The target is human tyrosine-protein phosphatase non-receptor type 20 (PTPN20): IMQEFMALELKNLPGEFNSGNQPSNREKNRYRDILPYDSTRVPLGKSKDYINASYIRIVNCGEEYFYIATQGPLLSTIDDFWQMVLENNSNVIAMITREIEGGIIKCYHYWPISLKKPLELKHFRVFLENYQILQYFIIRMFQVVEKSTGTSHSVKQLQFTKWPDHGTPASADSFIKYIRYARKSHLTGPMVVHCSAGIGRTGVFLCVDVVFCAIVKNCSFNIMDIVAQMREQRSGMVQTKEQYHFCYDIVLEV

The starting binder is a nanobody: EVQLVESGGGVVQPGGSLRLSCAASGFTVSSYELYWYRQAAGIERELIASITSGGSTNYVDSVKGRFTISRDNSENTMYLQMNSLRAEDTGLYYCVKGYRSYYGSRYHLDYWGQGTLVTVSS

Structure prediction before any mutation:
Amino acid sequence: IMQEFMALELKNLPGEFNSGNQPSNREKNRYRDILPYDSTRVPLGKSKDYINASYIRIVNCGEEYFYIATQGPLLSTIDDFWQMVLENNSNVIAMITREIEGGIIKCYHYWPISLKKPLELKHFRVFLENYQILQYFIIRMFQVVEKSTGTSHSVKQLQFTKWPDHGTPASADSFIKYIRYARKSHLTGPMVVHCSAGIGRTGVFLCVDVVFCAIVKNCSFNIMDIVAQMREQRSGMVQTKEQYHFCYDIVLEV
Amino acid sequence: EVQLVESGGGVVQPGGSLRLSCAASGFTVSSYELYWYRQAAGIERELIASITSGGSTNYVDSVKGRFTISRDNSENTMYLQMNSLRAEDTGLYYCVKGYRSYYGSRYHLDYWGQGTLVTVSS
Repeated sequence: IMQEFMALELKNLPGEFNSGNQPSNREKNRYRDILPYDSTRVPLGKSKDYINASYIRIVNCGEEYFYIATQGPLLSTIDDFWQMVLENNSNVIAMITREIEGGIIKCYHYWPISLKKPLELKHFRVFLENYQILQYFIIRMFQVVEKSTGTSHSVKQLQFTKWPDHGTPASADSFIKYIRYARKSHLTGPMVVHCSAGIGRTGVFLCVDVVFCAIVKNCSFNIMDIVAQMREQRSGMVQTKEQYHFCYDIVLEV
Repeated sequence: EVQLVESGGGVVQPGGSLRLSCAASGFTVSSYELYWYRQAAGIERELIASITSGGSTNYVDSVKGRFTISRDNSENTMYLQMNSLRAEDTGLYYCVKGYRSYYGSRYHLDYWGQGTLVTVSS
């Protein structure tokens, strides 16, 4: 396991970060050193505006699994985030972070707080229709209305709240249930998955989701190959050796 | 566009007080770590106070107990209250916005204001 992770870390991947490094886009990045590759970044609108987000396509056993891996939205990027979700027809957002961890803001509160007051954005109105607080994650159902057309989209957000400030969860069970629920909830478009930077916990989620799908289909899988595919499309996916080991730990429990 | 505009500097006698303001635009002051730096003549810029996005404050020993950093989210403004001013507090005071690095240092100093001059003299 550790030798696999070291090999992934040593692999020299060609790719450029020109769009994320543009001065006009600097404040759109939560972390200056976590950027999407130009070739796989998610464009916004016809002008292909910038958001810190990457398309991830993982192939296993002839099946393709499609995701958007992205950072936790900033106040200045909330409109962009919802635009991305709608333009890609995504119906699931998996949020693998609390808003504040260890006194540090990890992700801005980009959704409406109450059932009565929608979130008013420049081009969208986001309504919270329902929520359910479970032991390990919170389910939120949104209706997102595009102001110019009146077109409405249903989006389910799943916020995992039990990832520890350091390391990985001691028990895989809660995270397993979370991932299975997210997959079951998926209907359209790529799953939008984020944590704070969109590489660590996000990478674990994507890896394990592909493995679970493979198990259901009685297909083989290779965790190193899955992580290698992700890293070609967003730099640094599955950030630490502990997170990489956790992917194996979860699979062994299933 | 990120902008930081300091104000409130001036001439004051030793033992006096001043309050510096940093009006921010292009970002929300509560979302980032913010800093006050000062530069006396012939000396490198030095950090004197910081406030995290979560509201925790830190001060260099020479100003601890005399200076208070704060922010007003409704005005999108950061403040530095300076009490019991001394001659050595004379200098140009800068408001600074941090930009976080994920792999390295928690903070990078990306945007600086123009500075506001504080002169403490009898």

The site consists mostly of loops. On the target, helical E27 precedes a charged stretch containing R30, Y31, R32 and D33. Nonpolar surface comes from I34, A197 and I199, from L74 and L75, and from I104, I105 and Y108. Numbering is sequential along each chain, with no antibody scheme. All structures and effects on binding described here are computed predictions, not laboratory measurements.

Each round mutates the template, the best design so far. The first template is the starting nanobody, which cannot be placed reliably on the target.

## Round 1: Charge in CDR3

G104D, S105E and R106T leave the design ranking as poorly as before. They make CDR3 more negative, but neither version has a dependable pose to interpret. The template stays.

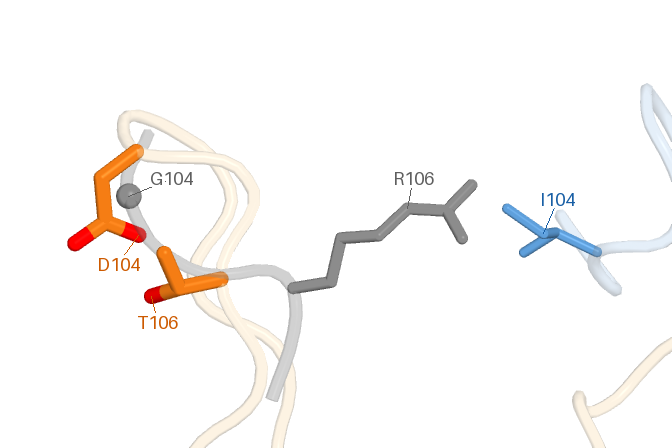
G104D and R106T with target I104, showing old side chains in gray, new ones in orange and the target in blue. The close-ups each come from a single predicted structure, whose polar contacts are dashed; some don't hold up in repeat predictions, and the text doesn't count them.

## Round 2: Two tyrosines

Y99D and Y102N make no difference to the poor ranking. Small polar groups replace two CDR3 rings, the placement remains uncertain, and neither mutation is kept.

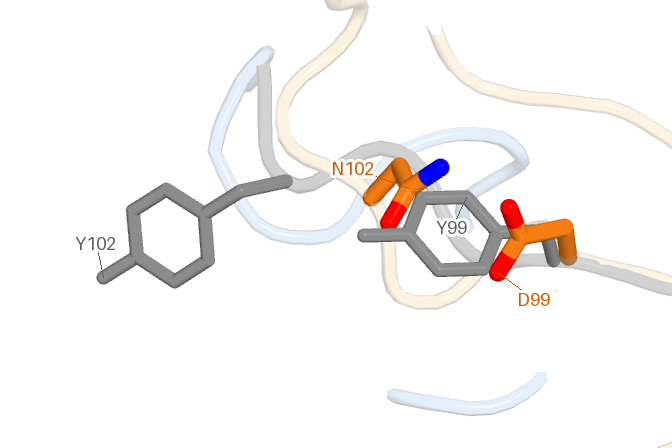
Y99D and Y102N, with the old binder laid onto the new pose and no target residue near enough to draw.

## Round 3: Positions 104 and 108

G104D with H108Y is favored by the calculation and becomes the template. CDR3 gains an acid and a tyrosine, but the pose is still too uncertain for contacts to explain why.

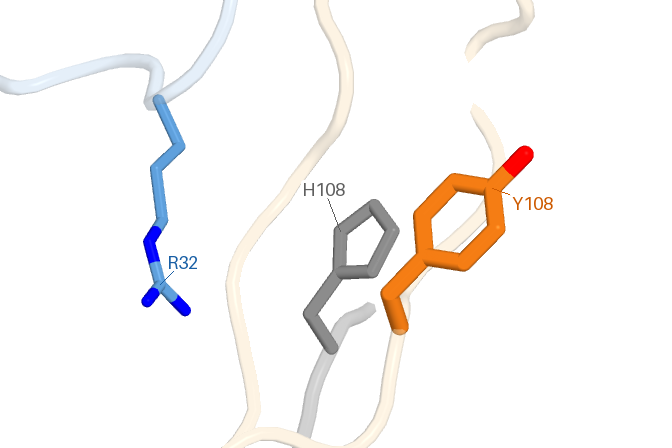
H108Y with target R32.

## Round 4: All three loops

S31I, S53W and Y103T bring a predicted loss and are dropped. They add hydrophobic bulk to CDR1 and CDR2 and remove a ring from CDR3. No reliable pose shows which change matters.

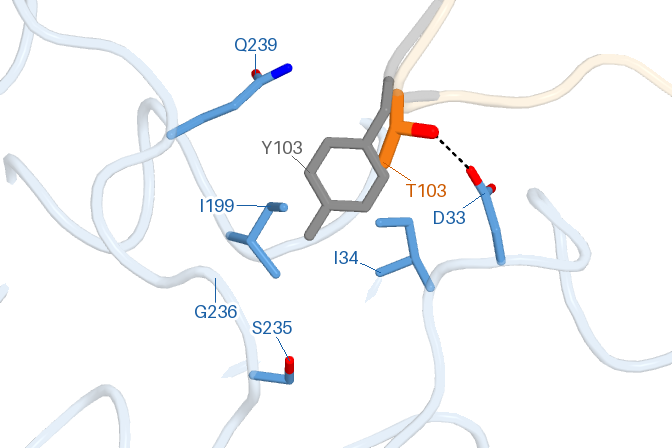
Y103T with target D33, I34, I199 and Q239.

## Round 5: CDR2 and CDR3

With S53M, S101H and Y103K, the design ranks lower, so the template stands. Again the contacts are unknown. This round and the previous one both replace binder S53 and Y103, which casts suspicion on those changes without isolating either.

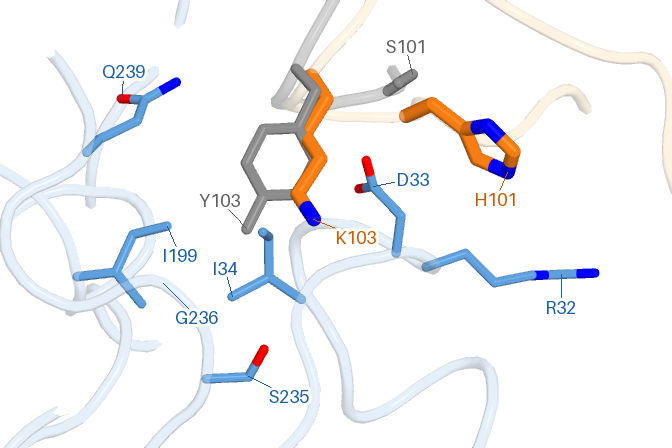
Y103K and S101H with target R32, D33, I34 and I199.

## Round 6: Loops and framework

S31E, V60A, S105E and the reversion Y108H give a slight predicted gain. A credible pose now emerges, in which binder E31 lies against target L74 and L75 and hydrogen-bonds to the L75 backbone. Glutamate plausibly suits this spot because its methylenes can meet leucines while its tip accepts a hydrogen bond.

The other three positions make no lasting contact, though E31 cannot take sole credit. All four mutations enter the template.

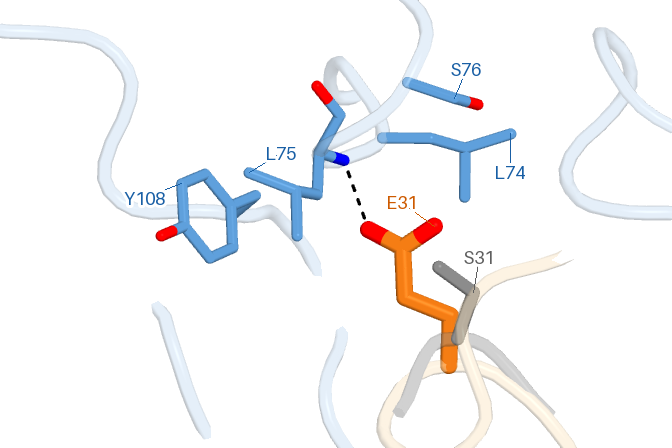
S31E with target L74, L75, S76 and Y108.

## Round 7: Positions 30 and 111

S30L and Y111H leave the ranking about level. Binder S30 only grazes target I105, whereas leucine rests against target I105 and Y108. Meanwhile, binder position 111 loses a faint contact with target E27. The effects may cancel or both be small, and the pair is not adopted.

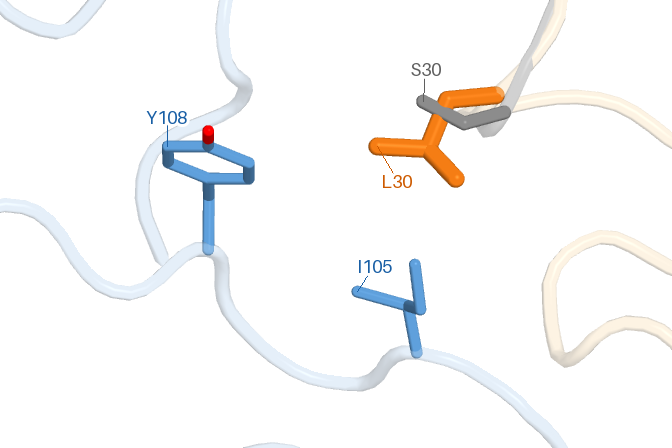
S30L with target I105 and Y108.

## Round 8: An acid at 98

Combining S30L, G98D and Y111H produces no clear predicted change. Binder L30 meets target I105, while D98 and H111 have no steady partner. Binder T52 gains contact with target I104 and a hydrogen bond to the G103 backbone. Target R32 loses both its salt bridge to binder D110 and a like-charge neighbor, binder K97. These shifts may offset one another, and the template is unchanged.

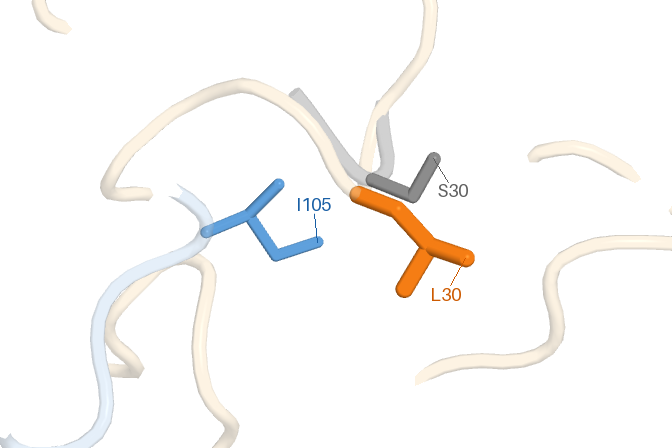
S30L with target I105.

## Round 9: Positions 31, 32 and 110

E31W, Y32R and D110Q make a poorer predicted binder, which no longer has a reliable pose. In the template, binder E31 bonds to the target L75 backbone, binder Y32 hydrogen-bonds to target E27, and binder D110 pairs with target R32, despite lying near E27's like charge. Replacing three polar anchors together probably explains the loss. The mutations are discarded.

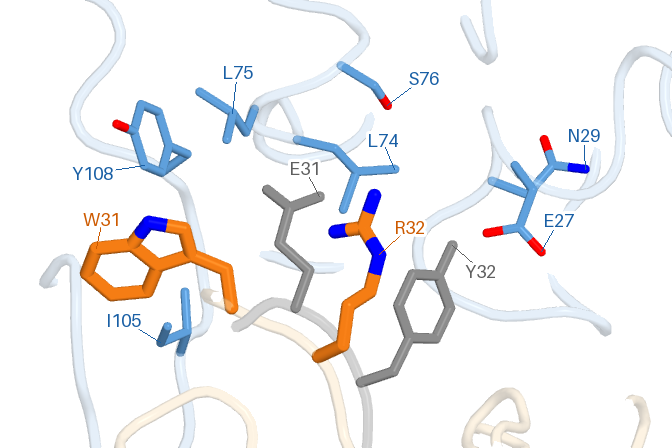
E31W and Y32R with target E27, N29, L74 and L75.

## Round 10: Two tryptophans

With S30L, Y99W, Y107W and Y111H, the modelled interaction gets stronger, and this becomes the template. Binder L30 now leans on target Y108, and W99 lies against target R32 as tyrosine did. Binder positions 107 and 111 lose marginal contacts with target I104 and E27, respectively.

Since S30L with Y111H is neutral in round 7, the tryptophans appear to make the difference, although their contacts do not show how.

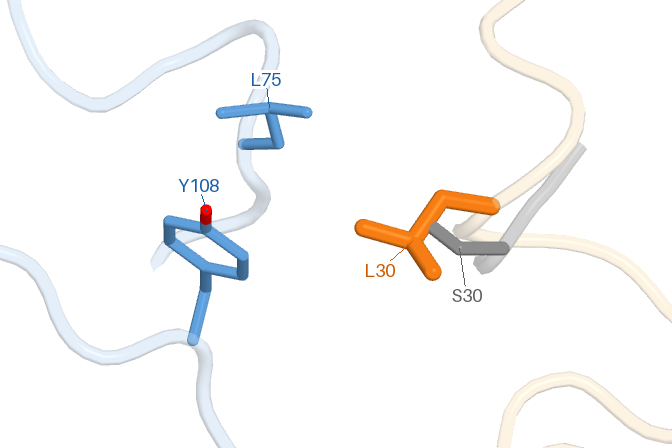
S30L with target L75 and Y108.

## Round 11: Positions 30, 53, 54 and 99

L30Y, S53D, G54S and the reversion W99Y yield a large predicted gain, and all are carried forward. Binder positions 53 and 54 previously just brush the target loop spanning G103 to I105. Now both settle against I105, and S54 hydrogen-bonds to the target G103 backbone. Binder Y30 gives up leucine's contact with target Y108, while Y99 retains target R32.

Elsewhere, binder Y32 and K97 press against target E27, Y32 loses a hydrogen bond to it, and binder R100 nears the like-charged target R30. The closer CDR2 fit is a plausible cause of the gain, but is not tested alone.

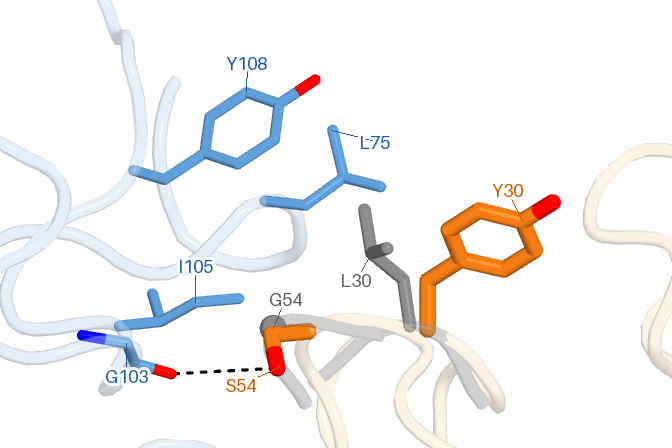
G54S and L30Y with target L75, G103, I105 and Y108.

## Round 12: Positions 30 and 109

The calculation is largely indifferent to Y30L with L109F. Binder L30 adds only a glancing touch on target L75, and neither residue at 109 engages the target. The template is retained.

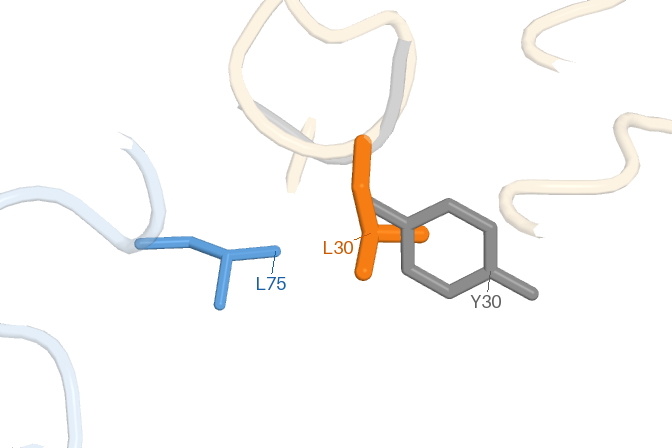
Y30L with target L75.

## Round 13: Lysine at 26

G26K ranks about the same and is not kept. Lysine could pair with target E27, yet it only skims that residue, as glycine does. Binder F27 loses its packing against E27, while binder R100 escapes the like charge of target K106, possibly an even trade.

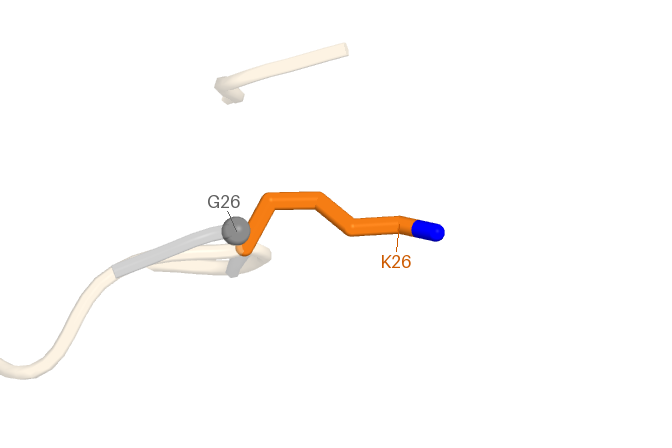
G26K, with no target residue close enough to draw.

## Round 14: Arginine at 30

Y30R leaves the modelled interaction essentially unchanged. Unlike the template's tyrosine, the arginine lies along target L75 and Y108, and its backbone hydrogen-bonds to Y108. Extra contacts need not improve predicted binding, perhaps here because partly burying a charge has a cost. The template keeps Y30.

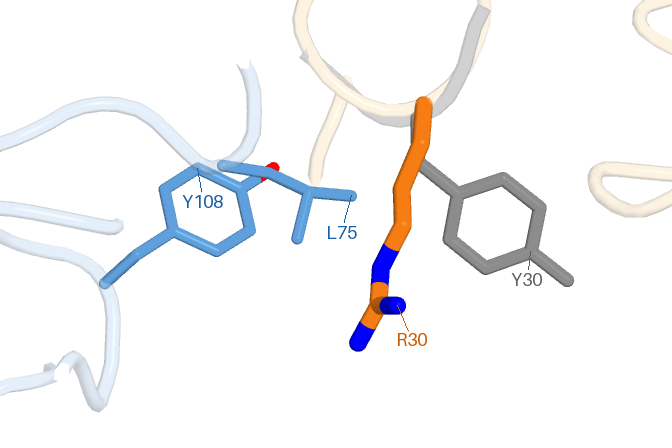
Y30R with target L75 and Y108.

## Round 15: Positions 29 and 101

V29I and S101T rank slightly higher and join the template. Binder position 29 has no steady target contact before or after. At 101, serine's hydrogen bond to target D33 gives way to packing by threonine, and binder Y103 gains contact with target I199. The added bulk may subtly adjust the loops, but the two effects cannot be separated.

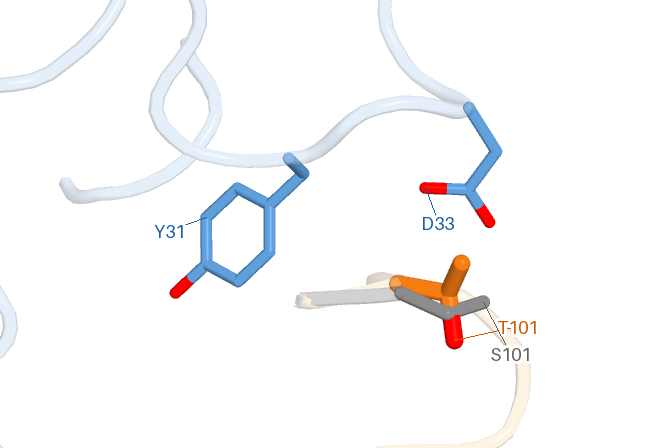
S101T with target Y31 and D33.

## Round 16: Positions 30, 106 and 111

Y30R, R106K and H111V bring neither a clear predicted gain nor a loss. The new arginine repeats its round 14 contacts, and binder E31 adds packing against target S76 and Y108. Binder positions 106 and 111 remain unengaged. The template stays as it is.

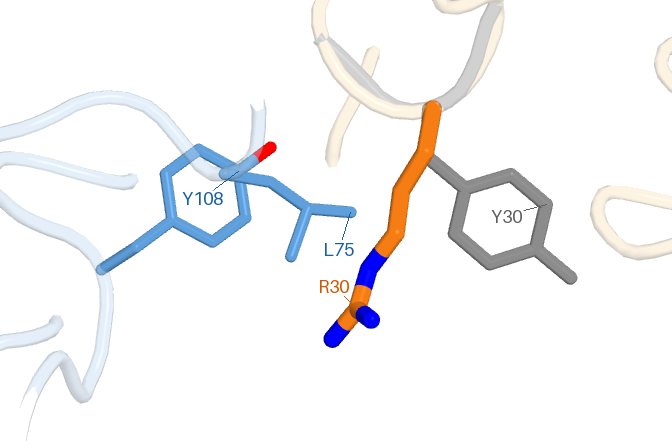
Y30R beside target L75 and Y108.

## Round 17: Positions 29, 30 and 101

I29F, Y30L and T101S are strongly disfavored by the calculation and are dropped. Binder F29, like isoleucine, has no stable target contact. L30 lightly touches target L75, I105 and Y108, and S101 regains its hydrogen bond to target D33.

CDR1 contacts also rearrange. Binder E31 loses packing on target L75 and a bond to the S76 backbone, and binder Y32 loses its bond to the target E27 backbone. Binder T28 takes up target L75 and S76, and E31 forms a salt bridge with target R30, evidently without compensating. Since L30 and S101 are tolerated earlier, a reasonable inference is that bulky F29 distorts the loop.

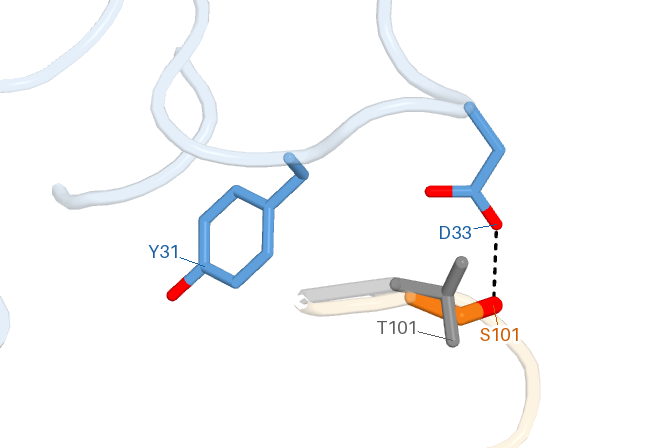
T101S with target Y31 and D33.

## Round 18: Positions 54 and 111

S54T and H111V make a slightly better predicted binder and are kept. In the current template, S54 contacts only target I105. Threonine covers target G103, I104 and I105 and restores the hydrogen bond to the G103 backbone, probably helped by having a methyl beside its hydroxyl. Binder position 111 still has no steady partner, though an indirect effect is possible.

Binder Y30 also gains target L75 and I105. Binder E31 loses its L75 packing, and E31 and Y32 lose their bonds to the target backbone at S76 and E27, respectively.

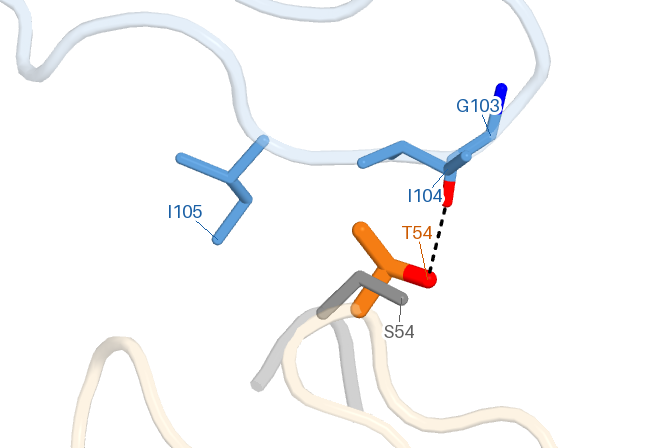
S54T with target G103, I104 and I105.

## What the target wants

The round 18 design is the best overall, ranking far higher than the start with a confidently predicted interface: EVQLVESGGGVVQPGGSLRLSCAASGFTIYEYELYWYRQAAGIERELIASITDTGSTNYADSVKGRFTISRDNSENTMYLQMNSLRAEDTGLYYCVKGYRTYYDERWHLDVWGQGTLVTVSS

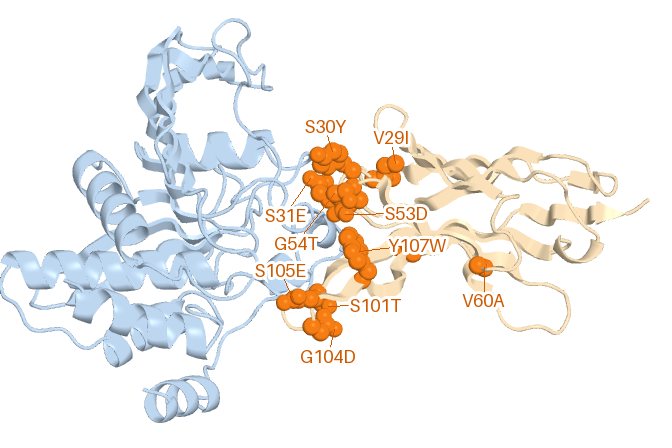
The final complex, with the target pale blue, the binder pale orange and side chains that differ from the start as orange spheres.

The retained mutations are V29I, S30Y, S31E, S53D, G54T, V60A, S101T, G104D, S105E, Y107W and Y111V. Several make no steady contact and may be passengers.

The predictions favor an aromatic-rich CDR3, much of it present from the start. Binder Y99 lies against target R32, R100 pairs backbone to backbone with that arginine, and T101 meets target D33. Binder Y102 and Y103 cover target I34 and I199 and bond to D33 through their backbones, with Y102 also reaching target Y31, A197 and Q239. Binder K97 and D110 supply complementary charges for target E27 and R32, respectively, while binder V2 and F27 also rest on E27.

In CDR2, the favored designs set compact D53 against target I105 and offer the G103 backbone a small hydroxyl-bearing residue at 54. In CDR1, they place glutamate at 31 beside target L74 and L75, while position 30 tolerates tyrosine, leucine or arginine.

The calculations disfavor combinations that put phenylalanine at binder position 29, replace Y103 while enlarging residue 53, or remove E31, Y32 and D110 together. Each warning rests on grouped mutations, so it applies most firmly to the group.